User: The target is a bacterial HEAT repeat domain-containing protein, possibly just one domain of it: MASLSELFSLIPDTPGPARSEAEYRFIESLTFSSSKDIVDFLDEVYVRDFPALPVWIRNLAFRLACLQEPENPVLLRKAAADLECFGPDWDVHVAELRQRAQWLESRNSDAP

The starting minibinder is: SLDREIIIILIKVLIQKLKENGESPEELASFLKRFNFSSEEAKEAFIYVLKELTGEGDEELLEEFLEAFSQ

This is the structural model for those sequences.
């Protein structure tokens, strides 16, 4: 089974049916991946080729991972930090992620 | 359910992709149809997301997606 990194590497730069098919294969695999596999993919690409991922791919990957772990403030903060790198157009989403993470951290520290 | 939330995420991100890459609404709708979602849930999610992201002023985009997705 091809890894997320392998499927991502197969997406051509040229618009057309080949790119559409490769994008579909990648998105399908990403959608069915565990949050761990998604985060491992993001970490691998981030370390190897930081800014290689298009913003829409990063956004999709983080949203799918956060959906599976909606009460994981570490993951939410990781998502926020990544989106912040792409400029002020993302500031509202970054703030929402950080507010959610802070609320979760506050609840966890108050728990017996 | 998880399926509904996945559809919403996919639509939000793919609309963003369309705007960033200059892709056509018809190509995007065709791409979304490759996911085997219930047509009723997909239509409701489209309407919800497009109103949230595009506001009242992008009715042409909404119509194009709904027509392409309903075929």
């Amino acid at each position: 089974m091809a890894s997320l990194s392998e499927l991502f590497s197969l997406i051509p730069d040229t618009p057309g049916p080949a790119r559409s098919e490769a994008e579909y294969r990648f998105i399908e695999s990403l959608t069915f991946s565990s949050s761990k596999d998604i985060v491992d993919f993001l970490d691998e690409v981030y370390v190897r080729d930081f800014p290689a991922l298009p913003v829409w791919i990063r956004n999709l990957a983080f949203r799918l991972a956060c959906l599976q772990e909606p009460e994981n403030p570490v993951l939410l903060r990781k998502a926020a930090a990544d989106l912040e790198c792409f400029g002020p157009d993302w500031d509202v989403h970054v703030a929402e992620l950080r507010q959610r993470a802070q609320w979760l951290e506050s609840r966890n520290s108050d728990a017996p | 359910s998880l399926d509904r939330e996945i559809i919403i995420i996919l639509i939000k991100v793919l609309i963003q992709k369309l705007k960033e890459n200059g892709e056509s609404p018809e190509e995007l709708a065709s791409f979304l149809k490759r996911f085997n979602f219930s047509s009723e849930e997909a239509k409701e999610a489209f309407i919800y997301v497009l109103k949230e992201l595009t506001g009242e002023g992008d009715e042409e985009l909404l119509e194009e997606f709904l027509e392409a997705f309903s075929q």

How does it sit?

Expert: Two binder helices lie against a helical face of the target. The first runs along target Trp56, Leu60, Leu64 and Leu67, while the second rests on Tyr24 and Ile27. Every structure and binding effect here is computed by structure prediction, not measured. Each mutant changes the binder and is compared with the parent, the best design so far.

User: Glu5 rests on target Leu67, while Lys17 forms a salt bridge with target Glu23 and lies against Trp56. True or false: Glu5→Ile with Lys17→Arg would cost some binding.

Expert: True, much of the predicted binding is lost, and no reliable pose emerges. Arginine keeps the charge but may fit differently, though either change could be responsible.

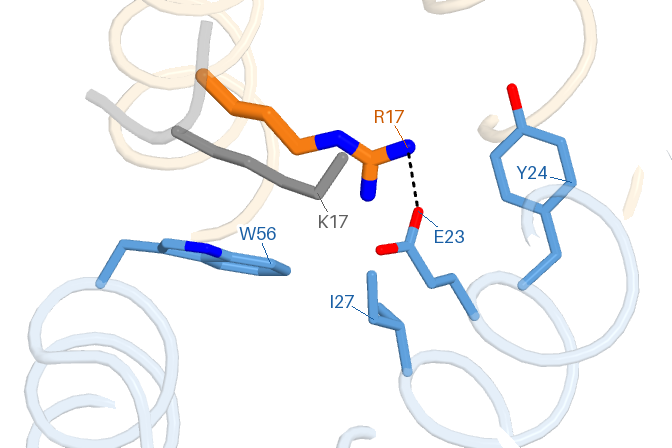
Lys17→Arg near target Glu23 and Trp56, with the old side chain gray, the new one orange and target residues blue. Dashes in these pictures mark polar contacts in a single prediction; the description keeps to bonds found in a majority of the models.

User: Gln16 hydrogen-bonds to target Asn59 and touches Trp90. Arg34 pairs with target Glu21, lies on Tyr24 and makes a backbone hydrogen bond with it. Say we engineered in Gln16→Met and Arg34→Trp. Gain, loss, or no real change?

Expert: A large predicted loss, with the binder's placement uncertain. Both changes give up polar interactions, which may matter, but their effects cannot be separated.

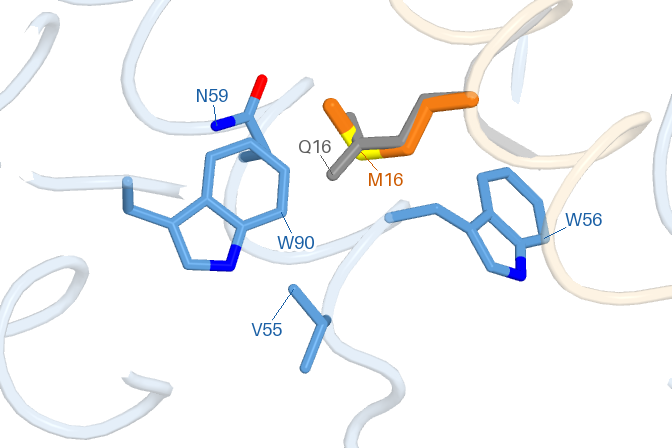
Gln16→Met beside target Trp56, Asn59 and Trp90.

User: Consider Lys17→Met with Arg34→Lys, at the residues bridging to target Glu23 and Glu21. Does that raise, lower, or preserve binding?

Expert: It sharply lowers predicted binding and leaves no trustworthy pose. Methionine cannot pair with Glu23, and lysine has less reach than arginine, so both are suspects.

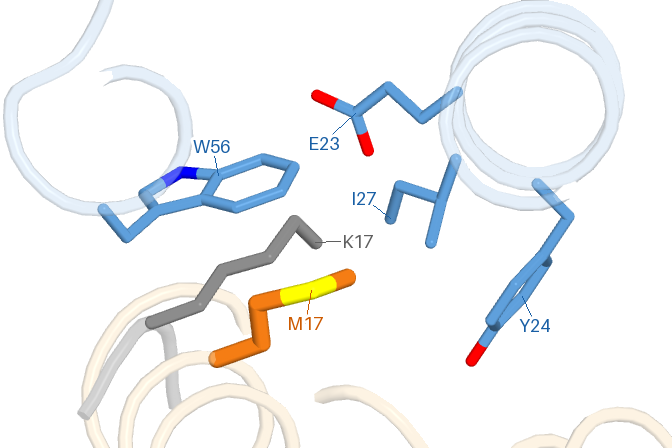
Lys17→Met with target Glu23, Tyr24, Ile27 and Trp56.

User: Val13 nestles against target Trp56, Asn59 and Leu60, and Glu20 grazes Val55, Trp56 and Trp90. Would Val13→Gln with Glu20→Lys disrupt binding?

Expert: Yes, severely in the prediction, which finds no convincing arrangement. A longer, polar side chain may suit Val13's largely hydrophobic site poorly, although the charge reversal could contribute.

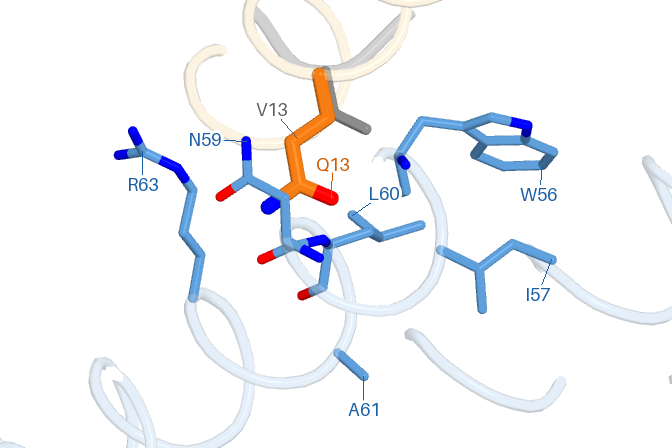
Val13→Gln, overlaid on the parent's pose, near target Trp56, Asn59 and Leu60.

User: True or false: Lys17→Pro alone, at the contact with target Glu23 and Trp56, would weaken binding.

Expert: True, predicted binding falls steeply and the pose is unresolved. Proline removes the charge and the long side chain, and probably distorts the helix too.

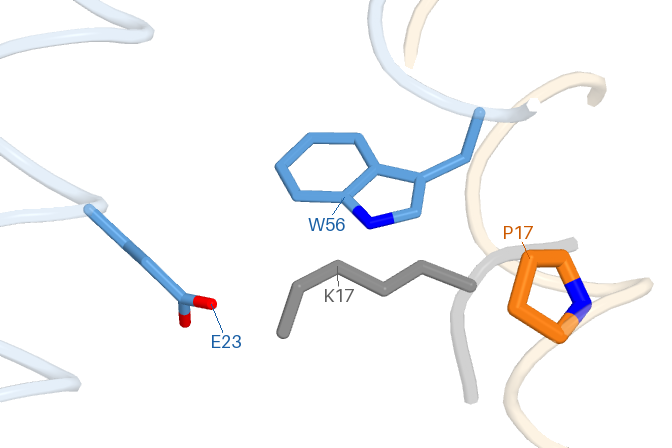
Lys17→Pro beside target Glu23 and Trp56.

User: Leu14 only brushes target Ile27, while Arg34 engages Glu21 and Tyr24. Suppose we introduce Leu14→Ser and Arg34→Gln. Gain, loss, or little difference?

Expert: A heavy predicted loss, without a dependable pose. Leu14 may support the binder's own fold, which serine would do poorly, but the change at 34 clouds that reading.

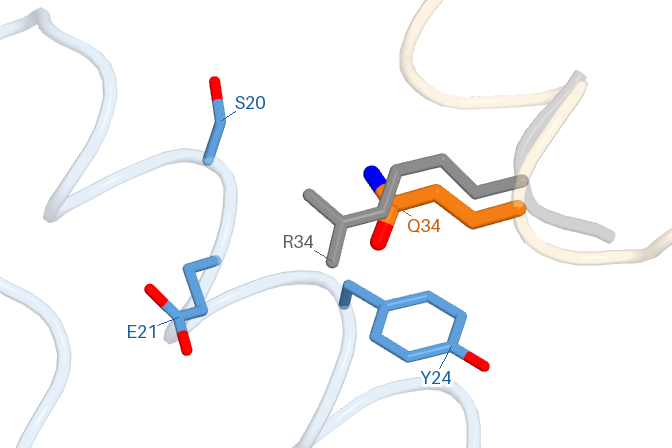
Arg34→Gln near target Ser20, Glu21 and Tyr24.

User: Consider Glu27→Ser with Arg34→Val. Binder Glu27 hardly reaches target Ser20, and Arg34 lies across Tyr24. Is binding raised, lowered, or preserved?

Expert: Greatly lowered in the prediction, with no clear placement. Short, branched valine may cover Tyr24 poorly, and both new residues are weaker helix formers.

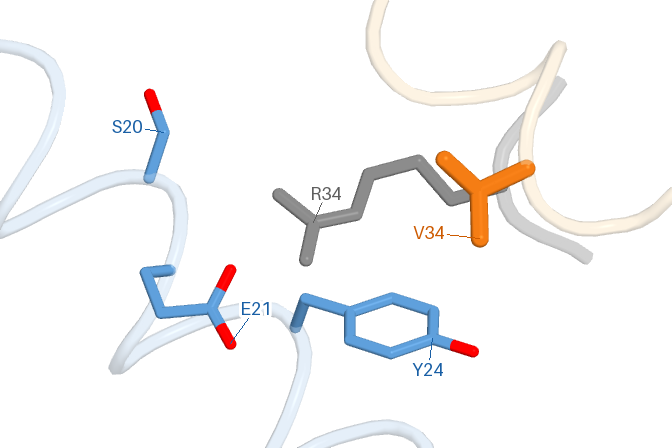
Arg34→Val, superimposed on the parent's pose, with target Ser20, Glu21 and Tyr24.

User: Phe35 sits against target Tyr24, Ile27 and Glu28, next to Arg34 on Tyr24. Would Arg34→Asn with Phe35→Met disrupt binding?

Expert: Yes, predicted binding suffers badly, and no firm pose is found. Shortening one side chain and removing its neighbor's ring plausibly strips cover from Tyr24.

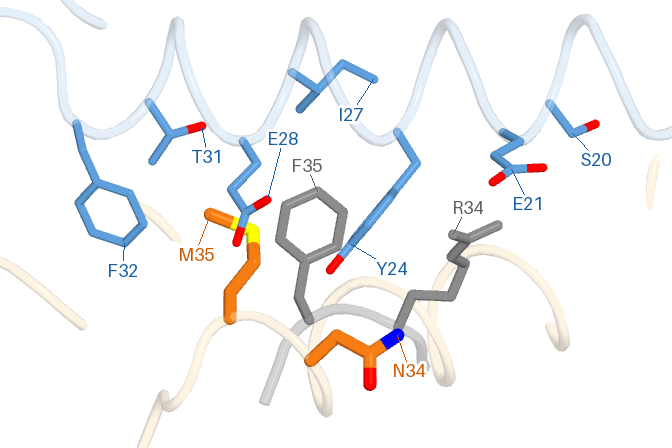
Phe35→Met and Arg34→Asn around target Glu21, Tyr24, Ile27 and Glu28.

User: Leu10 contacts target Leu60, and Lys17 meets Glu23 and Trp56. True or false: Leu10→Phe with Lys17→His would cost binding.

Expert: True, the computed loss is large and the docking uncertain. Histidine is shorter and mostly uncharged, so it probably pairs poorly with Glu23. Phenylalanine might also crowd Leu60.

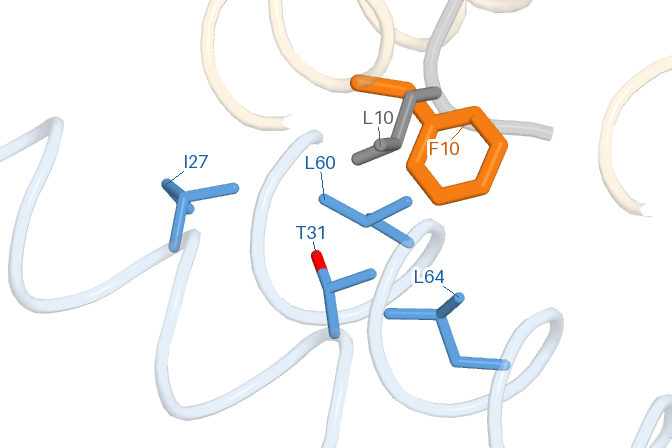
Leu10→Phe among target Ile27, Thr31, Leu60 and Leu64.

User: Ile9 lies against target Arg63, Leu64 and Leu67. Say we make Ile9→Ser. Gain, loss, or no real change?

Expert: A large predicted loss, with no credible pose. This lone change suggests that the leucines and the stem of Arg63 need a hydrophobic partner, which small, polar serine cannot be.

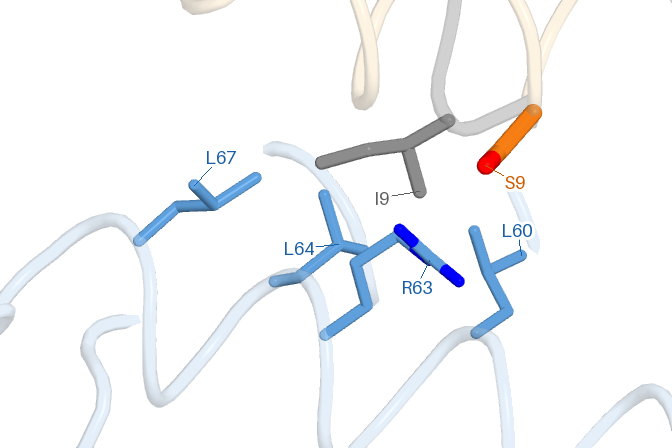
Ile9→Ser facing target Leu60, Arg63, Leu64 and Leu67.

User: Consider Lys12→Gly with Val13→Trp. Lys12 is near the like charge of target Arg63, and Val13 touches Trp56, Asn59 and Leu60. Does binding rise, fall, or hold?

Expert: Predicted binding falls, less drastically than in earlier mutants, though the pose is again doubtful. Any relief from repulsion may be outweighed by glycine loosening the helix or tryptophan overfilling the site.

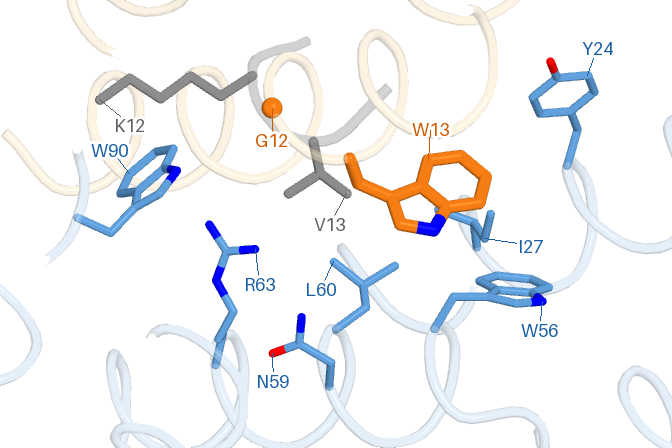
Val13→Trp and Lys12→Gly near target Trp56, Asn59, Leu60 and Arg63.

User: Leu2, in a loop, touches target Leu67, and Arg34 contacts Glu21 and Tyr24. Would Leu2→Tyr with Arg34→Met disrupt binding?

Expert: No, it enhances predicted binding, and this mutant becomes the parent. Tyr2 settles on target Thr31 and Phe32. Met34 lies against Glu21 and Tyr24, keeping the backbone hydrogen bond, and binder Phe31 picks up target Ser20. The ring may provide a new anchor while methionine mimics arginine's long stem. Neither change can be credited alone, but this design evidently does without the Glu21 salt bridge.

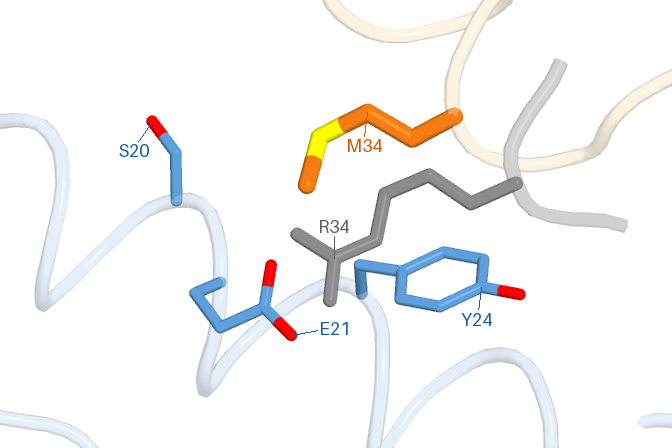
Arg34→Met beside target Ser20, Glu21 and Tyr24.

User: In this parent, Lys17 still meets target Glu23 and Trp56. True or false: Lys17→Met would cost binding.

Expert: True, predicted binding drops sharply, and the binder has no settled position. Methionine is similar in length and suits a helix, so this single change points to the charged tip as important.

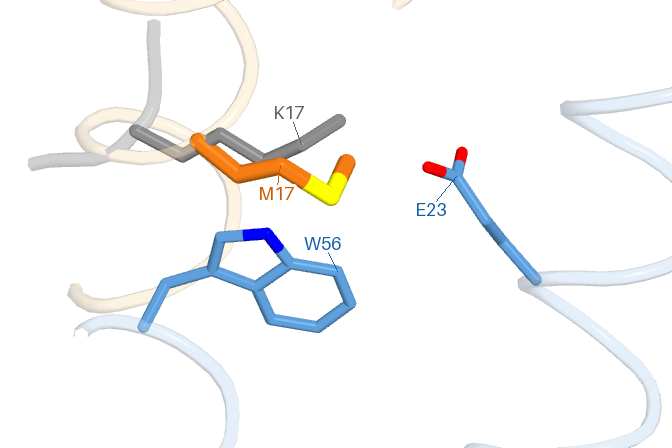
Lys17→Met next to target Glu23 and Trp56.

User: Ile6 now touches target Thr31 and Leu64. Say we engineered in Ile6→Gln. Gain, loss, or no real change?

Expert: A predicted gain, so Gln6 joins Tyr2 and Met34 in the parent. It keeps the Thr31 contact and gives up Leu64, which does not explain the improvement. Glutamine may simply suit the helix or its polar neighbor better.

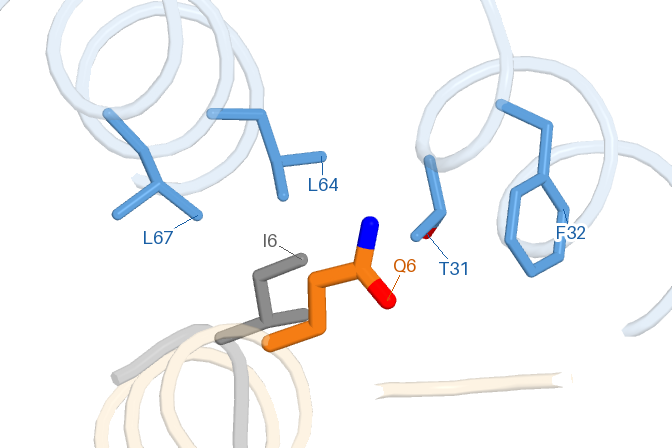
Ile6→Gln with target Thr31, Phe32, Leu64 and Leu67.

User: Consider Asn21→Gln, where the asparagine just skims target Trp56. Does it raise, lower, or preserve binding?

Expert: It lowers predicted binding, so Asn21 stays. Gln21 reaches target Arg19, Glu23 and Trp56, but only faintly. These contacts offer no clear cause, though the longer side chain might disturb the neighborhood of the Lys17 salt bridge.

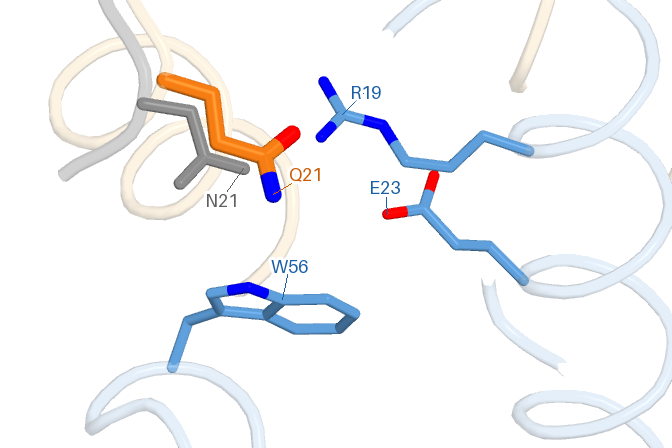
Asn21→Gln near target Arg19, Glu23 and Trp56.

User: Phe31 rests on target Ser20, Glu23, Tyr24 and Ile27, and Lys17 on Glu23 and Trp56. Would Lys17→Met with Phe31→Met disrupt binding?

Expert: Yes, predicted binding is far weaker, with no reliable pose. Lys17→Met did as much alone, so this says little about Phe31.

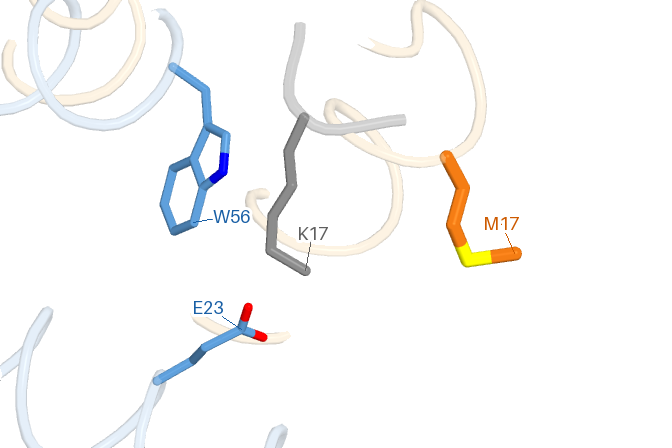
Lys17→Met, laid over the parent's pose, beside target Glu23 and Trp56.

User: Lys17 and, lightly, Asn21 both touch target Trp56. True or false: combining Lys17→Met and Asn21→Gln would cost binding.

Expert: True, the predicted loss is large and the placement unclear. Each was unfavorable separately, and glutamine apparently cannot replace the missing charge near target Glu23.

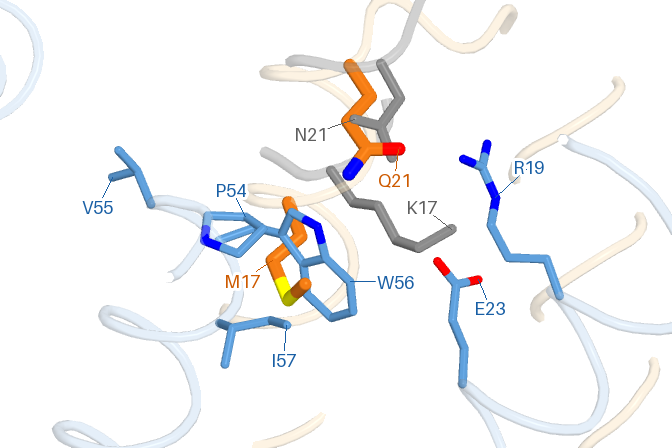
Lys17→Met and Asn21→Gln, overlaid on the parent's pose, near target Arg19, Glu23 and Trp56.

User: Suppose we pair Ile9→Leu, against target Arg63, Leu64 and Leu67, with Lys17→Met, against Glu23 and Trp56. Gain, loss, or no real change?

Expert: A steep predicted loss, again without a dependable pose. Losing the lysine is probably enough to explain it, so leucine's suitability at 9 remains open.

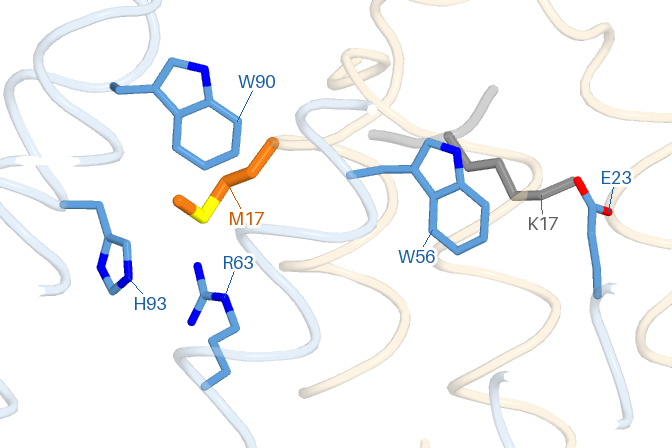
Lys17→Met, superimposed on the parent's pose, with target Glu23 and Trp56.

User: Which design is best overall?

Expert: The one carrying Leu2→Tyr, Ile6→Gln and Arg34→Met, which has a confidently modelled interface and far better predicted binding than the start: SYDREQIIILIKVLIQKLKENGESPEELASFLKMFNFSSEEAKEAFIYVLKELTGEGDEELLEEFLEAFSQ

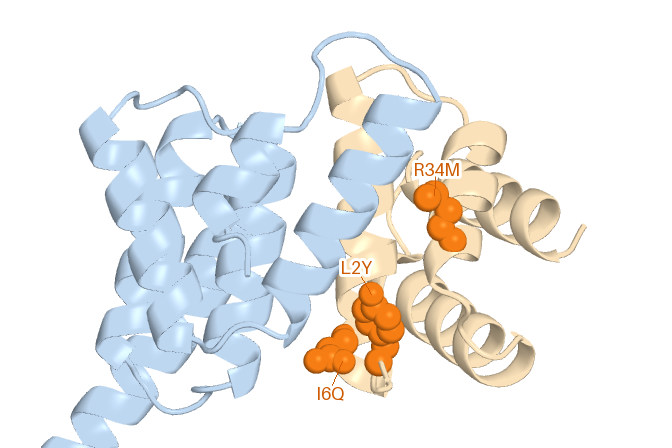
The final complex, with the target pale blue, the binder pale orange and side chains that differ from the start as orange spheres.

User: What does this target want from a binder?

Expert: The predictions most clearly favor lysine at binder position 17, pairing with target Glu23 and lying on Trp56, and a hydrophobic residue such as isoleucine at 9, against Arg63, Leu64 and Leu67. Compact Val13 fits against target Trp56 and Leu60, and the rings of Phe31 and Phe35 cover Tyr24 and Ile27, although these three were only varied alongside other changes. In the final model, binder Gln16 also rests on target Trp56 and Trp90, and Glu20 hydrogen-bonds to the backbone of Val55 and Trp56.

Tyrosine at 2, on target Thr31 and Phe32, is favored together with methionine at 34, on Ser20 and Tyr24. Glutamine is preferred to isoleucine at 6, beside Thr31. The predictions argue against removing Lys17's charge, putting a small polar residue at 9 or lengthening Asn21, and more tentatively against bulky or polar side chains at 13.